# A nanobody against ribosomal protein uL13

The starting design is a nanobody that rests its CDR2 loop against uL13, a protein of the bacterial large ribosomal subunit. Structures and binding effects alike are computational predictions here, not measurements.

Target sequence: MKRQSHTIDASGQVLGRMATKIAVLLQGKQKPHFVRYQDMGDFVVVKNVEKMKITGKKIGQKKYYYHSGYLGGLKELPLKKLFKKNPIEVLKKAIYGMLPKNKLRAKQIKRLKFE

Starting nanobody: EVQLVESGGGLVQPGGSLRLSCAASGRTFSTYNMAWFRQAPGQEREFVAGIIRIYGSTLYADSVRGRFTNSRDNSKNTLYLQMNSLRAEDTAVYYCAAGSVRYRFDEREFFENGYWGQGTLVTVSS

The two are predicted to dock like this:
């Protein structure tokens, strides 16, 4: 019922582990009375996103896709390049992919803030 | 078993800053949620900021959000409270506490079953 606001310092934290923890908090799955059909998630404020670490083989393999505006022009953007340009988007995409694909996901991701 | 020792309190003018430290014994940070509470004369002890062990996230009381920063240094087993933009209302004895709640922060668990330091006095006076 009552939403808490969690602050997480991303400095030195590994993307995957941090994203998993944030996804739990945004869903409210940590709560003893959690039910999937109610929006029970908390707010999460992430600080120092640019200082997070991306480790393991995925840093060299992970890619994001976008359309370039060309007819049939699906493009790839390596995780390394996206992280340099927009570390917030990197973390946001990782968390969004971990949230259940349902009507609550949009509300859950909106409670994710960055400083 | 659990030992918590606060330091860093003192006298400061309004608008000033102080940094409180809480030295914790051995495995305290790996076992417990950690929190700062404060108690002004004649008042009940009130929550200031807390760290949820499992998630590494910090919760702040509304009265201190944006002014205080809670952090910890696991290599030194020390919890810090950086207090900026201090006000007369922040005058209190500040306590470091450890509580065993695993799923969420719950202030009642600290009051009922928590471990407490001796406190450090912060006085904000013009």
């Amino acid at each position: 019922m009552k939403r808490q606001s969690h602050t997480i310092d991303a400095s030195g934290q590994v993307l995957g582990r941090m994203a998993t923890k944030i996804a739990v908090l945004l869903q409210g799955k940590q709560k003893p009375h959690f039910v999937r059909y109610q929006d029970m998630g908390d707010f999460v404020v992430v600080k120092n996103v640019e200082k997070m670490k991306i480790t393991g083989k995925k840093i060299g393999q992970k890619k994001y896709y976008y359309h370039s505006g060309y007819l049939g022009g699906l493009k790839e953007l390596p995780l390394k390049k996206l992280f340099k340009k927009n570390p917030i988007e990197v973390l946001k995409k990782a968390i969004y992919g971990m949230l259940p694909k349902n009507k609550l996901r949009a509300k859950q991701i909106k409670r994710l803030k960055f400083e | 078993e659990v030992q918590l020792v606060e330091s860093g309190g003192g006298l400061v003018q309004p608008g000033g800053s102080l940094r409180l430290s809480c030295a914790a014994s051995g495995r305290t940070f790996s076992t417990y949620n950690m929190a700062w509470f404060r108690q002004a004369p004649g008042q009940e002890r009130e929550f200031v900021a807390g760290i949820i062990r499992i998630y590494g996230s910090t919760l702040y009381a509304d009265s201190v959000r944006g002014r205080f920063t809670n952090s910890r240094d696991n290599s030194k087993n020390t919890l810090y409270l950086q207090m900026n933009s201090l006000r007369a209302e922040d005058t209190a004895v500040y306590y470091c506490a450890a509580g065993s709640v695993r799923y969420r922060f719950d202030e009642r668990e600290f009051f009922e079953n928590g471990y407490w330091g001796q406190g450090t006095l912060v006085t904000v006076s013009s």

Residues are numbered sequentially along each chain, with no antibody numbering scheme. The binder's Y55 lies against the target's helical residues K21, V24 and L25 and its loop residue Q30. The nearby binder residues follow a target strand. S57 hydrogen-bonds to H6 and contacts H6 and I8, T58 forms a backbone-to-backbone hydrogen bond with T7, and L59 covers Q4, S5 and H6.

Each step makes one or more replacements in the parent sequence, the best design up to that point, and is judged against it.

## Step 1: Y55→F, T58→E and R104→F

Together, Y55→F and T58→E in CDR2 and R104→F in CDR3 are a predicted gain for binding. F55 keeps the tyrosine's contacts with the target's K21, V24, L25 and Q30, and E58 keeps the backbone bond to T7. Where R104 only grazed the target's P32, F104 rests against it. Aromatic rings pair well with proline, so this contact may contribute, although the three effects cannot be separated. All three replacements are carried forward.

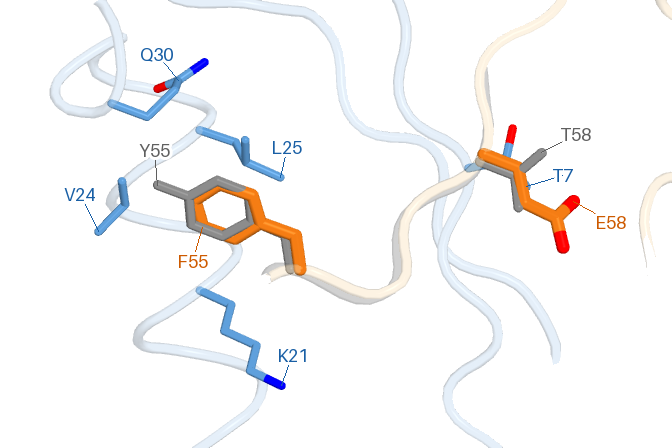
Y55→F and T58→E beside the target's T7, K21, V24, L25 and Q30, with old side chains gray, new ones orange and target residues blue. The close-ups each come from a single predicted structure, whose polar contacts are dashed; some don't hold up in repeat predictions, and the text doesn't count them.

## Step 2: F55→W and Y103→N

The variant carrying F55→W and Y103→N is predicted to bind far less tightly than the parent sequence. It has no reliable placement on the target, so its contacts are unknown. Tryptophan may be too large for the patch around the target's V24 and L25, while asparagine removes a CDR3 ring that brushed Q30. Either could be responsible, and neither is kept.

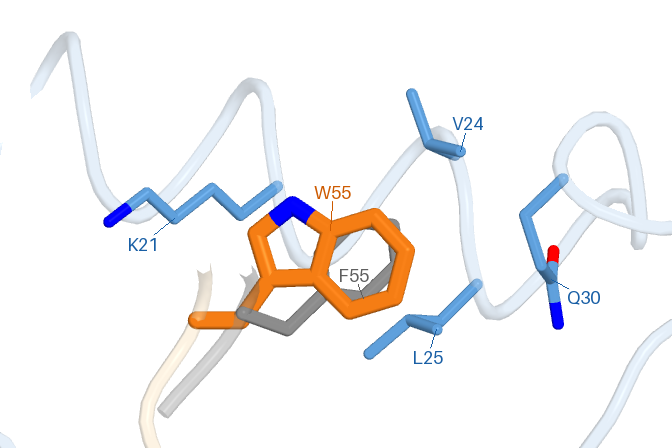
F55→W, overlaid on the parent's pose, with the target's K21, V24, L25 and Q30.

## Step 3: Y103→W

With Y103→W in place, predicted binding falls. The tyrosine makes only marginal contact with the target's Q30, yet this single replacement leaves the pose uncertain. So light a contact hardly explains the loss; perhaps the larger ring disturbs the shape of CDR3. Y103 stays.

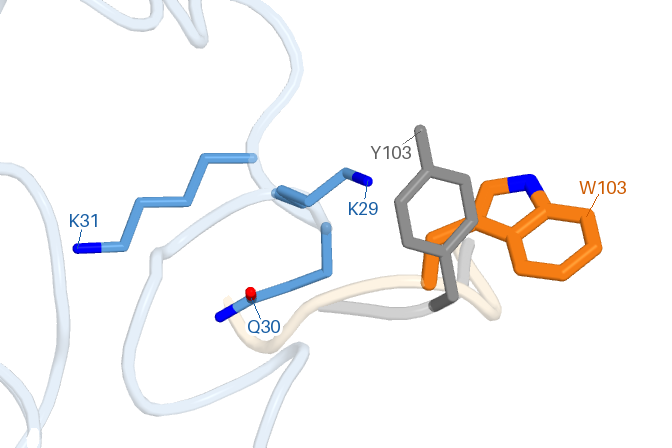
Y103→W near the target's K29, Q30 and K31.

## Step 4: F104→L

Given F104→L, the expected binding is greatly diminished. The parent's ring lies against the target's P32, whereas the leucine variant finds no dependable pose. Leucine is also hydrophobic, so that property alone seems insufficient, and the broad, flat face of phenylalanine is probably what suits this loop. F104 is retained.

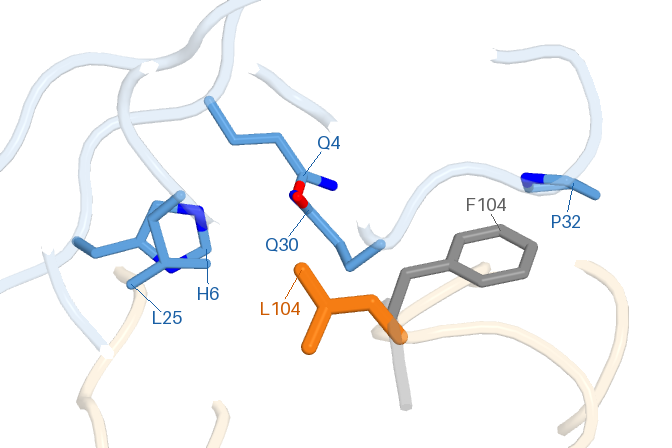
F104→L, overlaid on the parent's pose, with the target's Q4, H6, L25, Q30 and P32.

## Step 5: I54→R

The I54→R variant has a higher predicted affinity than the parent sequence. Both side chains at this CDR2 position merely skim the target's K21, so the contacts do not explain the gain. Arginine may simply suit the edge of the interface better than a hydrophobic residue does. R54 joins the parent sequence.

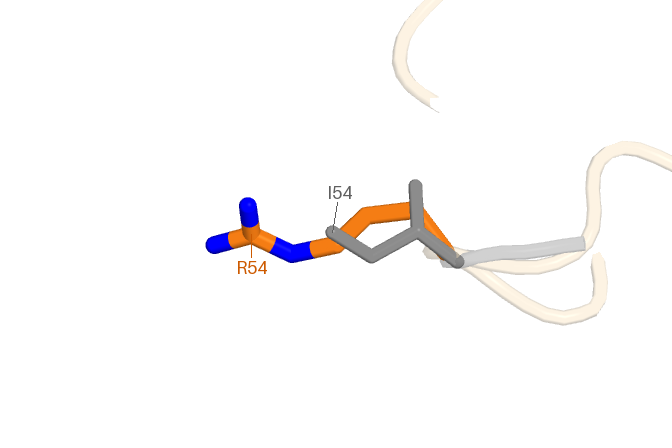
I54→R, with no target residue close enough to be drawn.

## Step 6: Y103→T and F104→I

Owing to Y103→T and F104→I, the modelled complex weakens sharply. In the parent sequence, Y103 brushes the target's Q30, and F104 now lies against both Q30 and P32. With two smaller, β-branched side chains in place of these rings, no clear pose emerges. The loss agrees with the leucine result at 104, though T103 may share the blame. Both replacements are dropped.

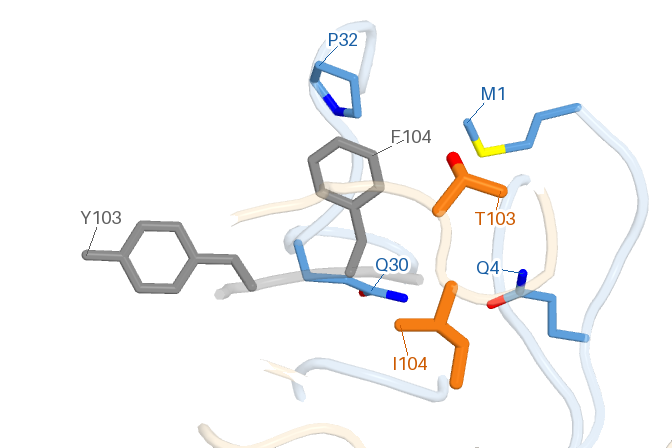
F104→I and Y103→T, overlaid on the parent's pose, with the target's M1, Q4, Q30 and P32.

## Step 7: I52→L and R54→E

The CDR2 pair I52→L and R54→E amounts to a large predicted loss for binding. I52 and R54 only lightly touch the target's H6 and K21, respectively, and the variant cannot be placed with confidence. Glutamate might seem a natural partner for K21, but no benefit appears in this combination. The charge reversal or the altered branching at 52 may unsettle the loop. The parent sequence stands.

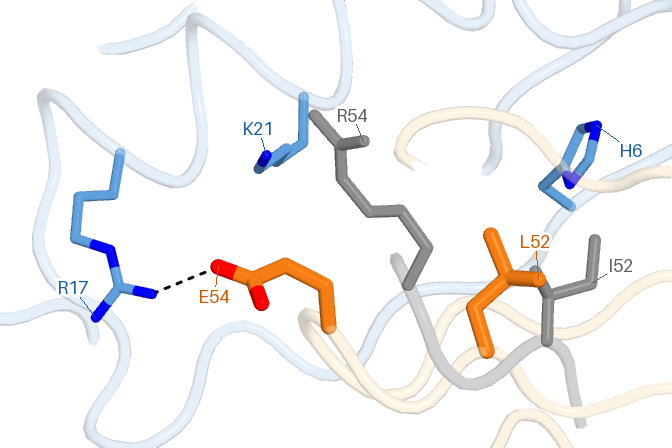
R54→E and I52→L with the target's H6, R17 and K21.

## Step 8: G99→L and V101→P

The variant with G99→L and V101→P is predicted to bind more tightly than the parent sequence. Neither CDR3 position makes lasting contact with the target, before or after, but the binder's F104 gains a contact with the target's K31. Removing a glycine and adding a proline both restrict a backbone, so the pair may hold CDR3 in a shape that presents the ring better. Both are carried forward, their separate shares unknown.

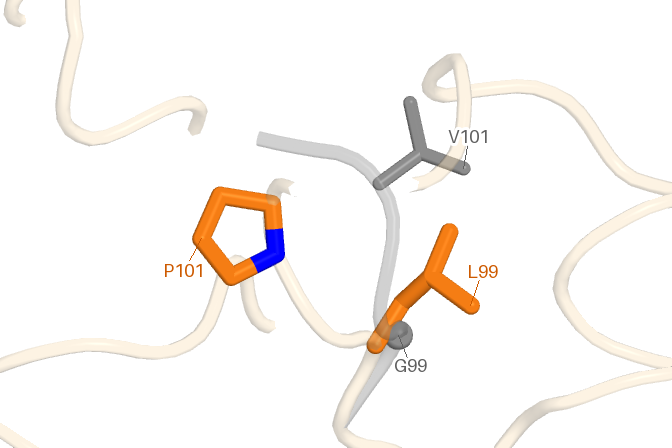
G99→L and V101→P, with no target residue near enough to be drawn.

## Step 9: F55→W and L59→M

With F55→W and L59→M in place, computed binding falls steeply, and the pose becomes indeterminate. In the parent sequence, F55 fits against the target's helix and L59 covers Q4 and H6 on its strand. Tryptophan adds bulk at the first site, and methionine adds flexibility at the second. The result echoes step 2, but again does not isolate W55. Neither replacement is adopted.

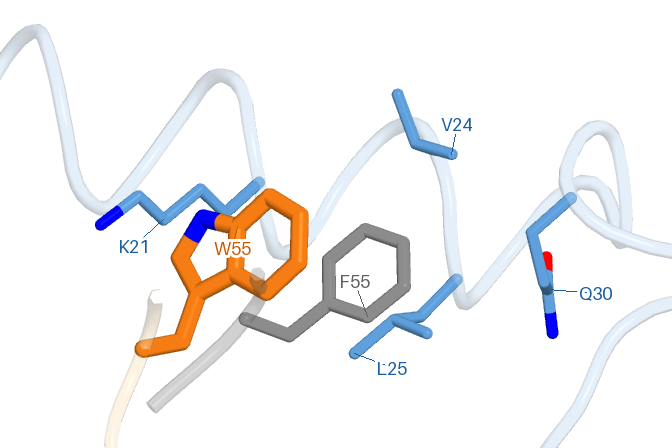
F55→W, superposed on the parent's pose, beside the target's K21, V24, L25 and Q30.

## Step 10: F55→W and F104→W

Given F55→W and F104→W, much poorer binding is expected. The two phenylalanines cover the target's helical patch and its loop from Q30 to P32, while the double tryptophan variant has no trustworthy pose. Aromatic character is preserved, which suggests that ring size or shape matters at one or both sites. Both phenylalanines remain.

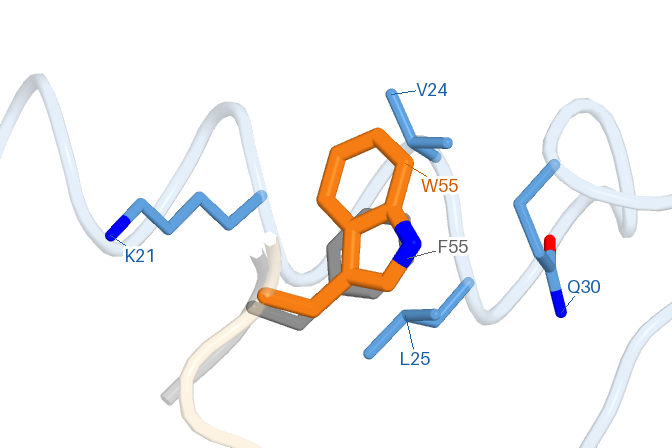
F55→W with the target's K21, V24, L25 and Q30.

## Step 11: I52→V, S57→L and E58→V

The variant combining I52→V, S57→L and E58→V has a far lower predicted affinity than the parent sequence, and its placement is unresolved. Leucine lacks the hydroxyl with which S57 can hydrogen-bond to the target's H6, and it may crowd H6 and I8. Valine could in principle keep the backbone bond from 58 to T7, and I52 was only just in reach of H6. Position 57 is therefore a plausible but unproven cause. All three are discarded.

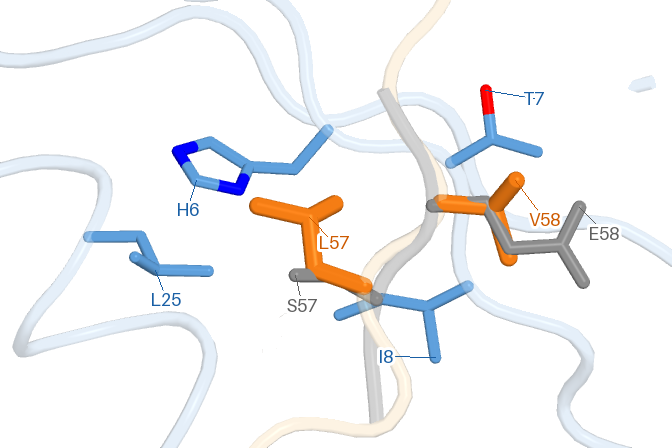
S57→L and E58→V, overlaid on the parent's pose, with the target's H6, T7, I8 and L25.

## Step 12: I52→L, E58→T and F104→G

Under I52→L, E58→T and F104→G, the modelled complex weakens greatly and loses its defined pose. Glycine removes the entire side chain that lay against the target's Q30, K31 and P32. Threonine at 58 supported the bond to T7 in the starting design, making it a less likely culprit. L52, at the margin near H6, also appeared in step 7 and cannot be cleared. The parent sequence is unchanged.

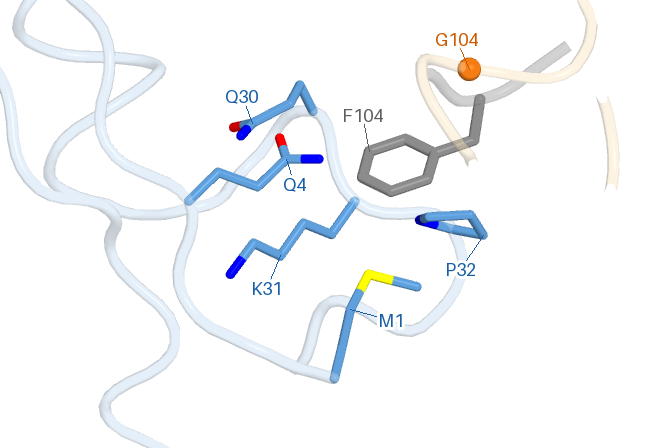
F104→G, overlaid on the parent's pose, with the target's M1, Q4, Q30, K31 and P32.

## Step 13: S57→N, E58→D and L59→F

Taken together, S57→N, E58→D and L59→F are a heavy predicted loss for binding. They alter three consecutive residues that follow the target's strand from Q4 to I8, and no convincing pose remains. Asparagine and phenylalanine need more room than the residues they replace, and aspartate tends to disfavor an extended backbone. Any of these could spoil the pairing with the strand, and none is kept.

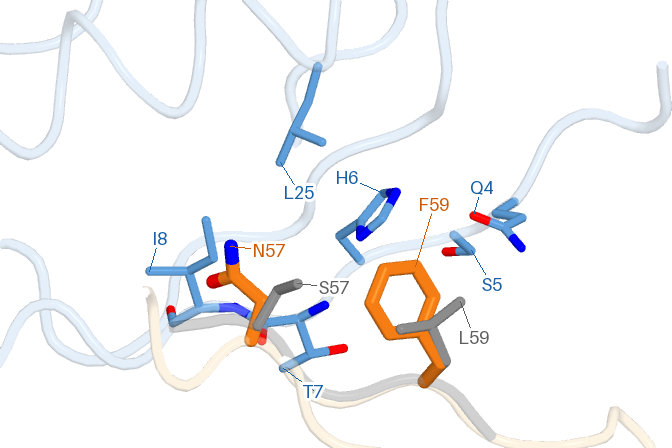
S57→N and L59→F, overlaid on the parent's pose, with the target's Q4 to I8 and L25.

## Step 14: F55→Y and L59→I

The variant with F55→Y and L59→I is predicted to bind less tightly than the parent sequence. Y55 still meets the target's K21, V24, L25 and Q30, and I59 still meets Q4 and H6, so the contacts leave the loss unexplained. A hydroxyl may be unwelcome near V24 and L25, which would agree with step 1, or isoleucine may fit the strand less well. F55 and L59 stay.

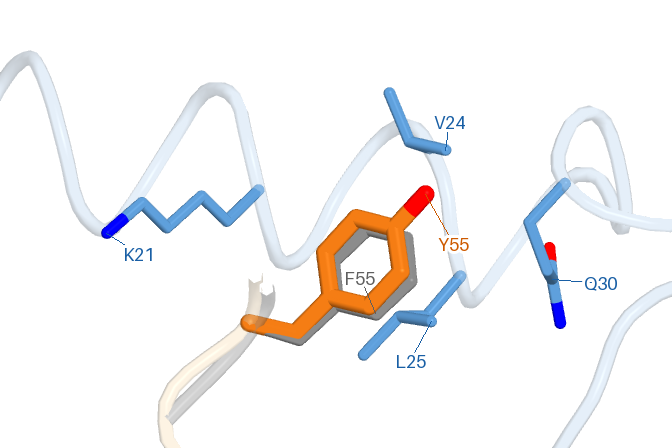
F55→Y beside the target's K21, V24, L25 and Q30.

## Step 15: F55→L, G56→L and L59→Y

With F55→L, G56→L and L59→Y in place, predicted binding drops sharply, and the binder has no settled position. The variant gives up the ring against the target's helix and puts a bulkier residue over Q4 and H6. It also adds a side chain where G56 passes by T7 and I8, and where CDR2 may need glycine's flexibility. The causes cannot be separated, and none of these replacements is retained.

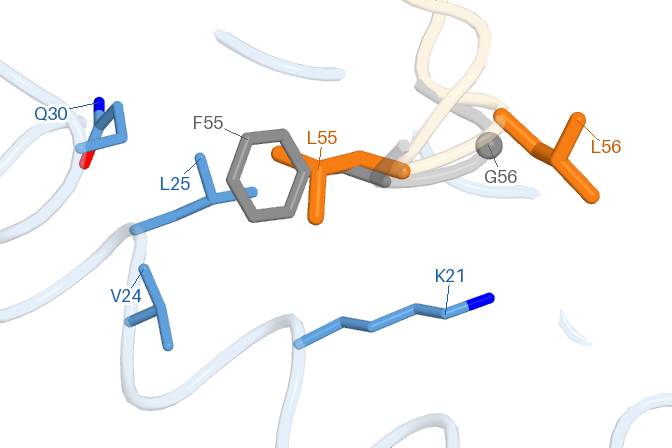
F55→L and G56→L, overlaid on the parent's pose, with the target's K21, V24, L25 and Q30.

## The final design

The best design is the one reached in step 8, carrying I54→R, Y55→F, T58→E, G99→L, V101→P and R104→F. It is predicted to bind far better than the starting design, although confidence in its modelled interface is only moderate.

Final nanobody: EVQLVESGGGLVQPGGSLRLSCAASGRTFSTYNMAWFRQAPGQEREFVAGIIRRFGSELYADSVRGRFTNSRDNSKNTLYLQMNSLRAEDTAVYYCAALSPRYFFDEREFFENGYWGQGTLVTVSS

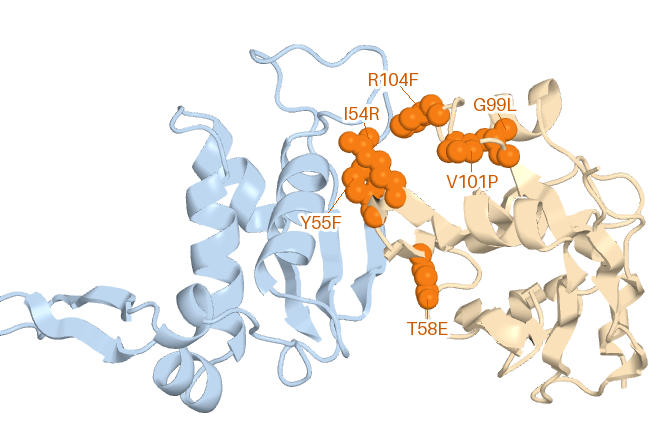
The whole final complex, with the target pale blue, the binder pale orange and side chains that differ from the start as orange spheres.

## What this target wants

The predictions favor a binder with two phenylalanines: F55 against the target's K21, V24, L25 and Q30, and F104 against its Q30, K31 and P32. The evidence is most direct at 104, where leucine alone causes a large predicted loss.

Along the target's strand, they favor a small hydrogen-bonding serine at binder position 57 for H6 and a leucine at 59 over Q4 and H6. Backbone hydrogen bonds link the binder's E58 to T7 and its F105 to Q4. Away from the main contacts, they favor arginine over isoleucine at 54, tyrosine over tryptophan at 103, and the L99 and P101 pair, which may steady CDR3.

They weigh against tryptophan at 55, nonaromatic residues at 104, added bulk at 56, 57 or 59, and changes to I52. Most of these cautions come from combined replacements, so they mark risks rather than establish individual causes.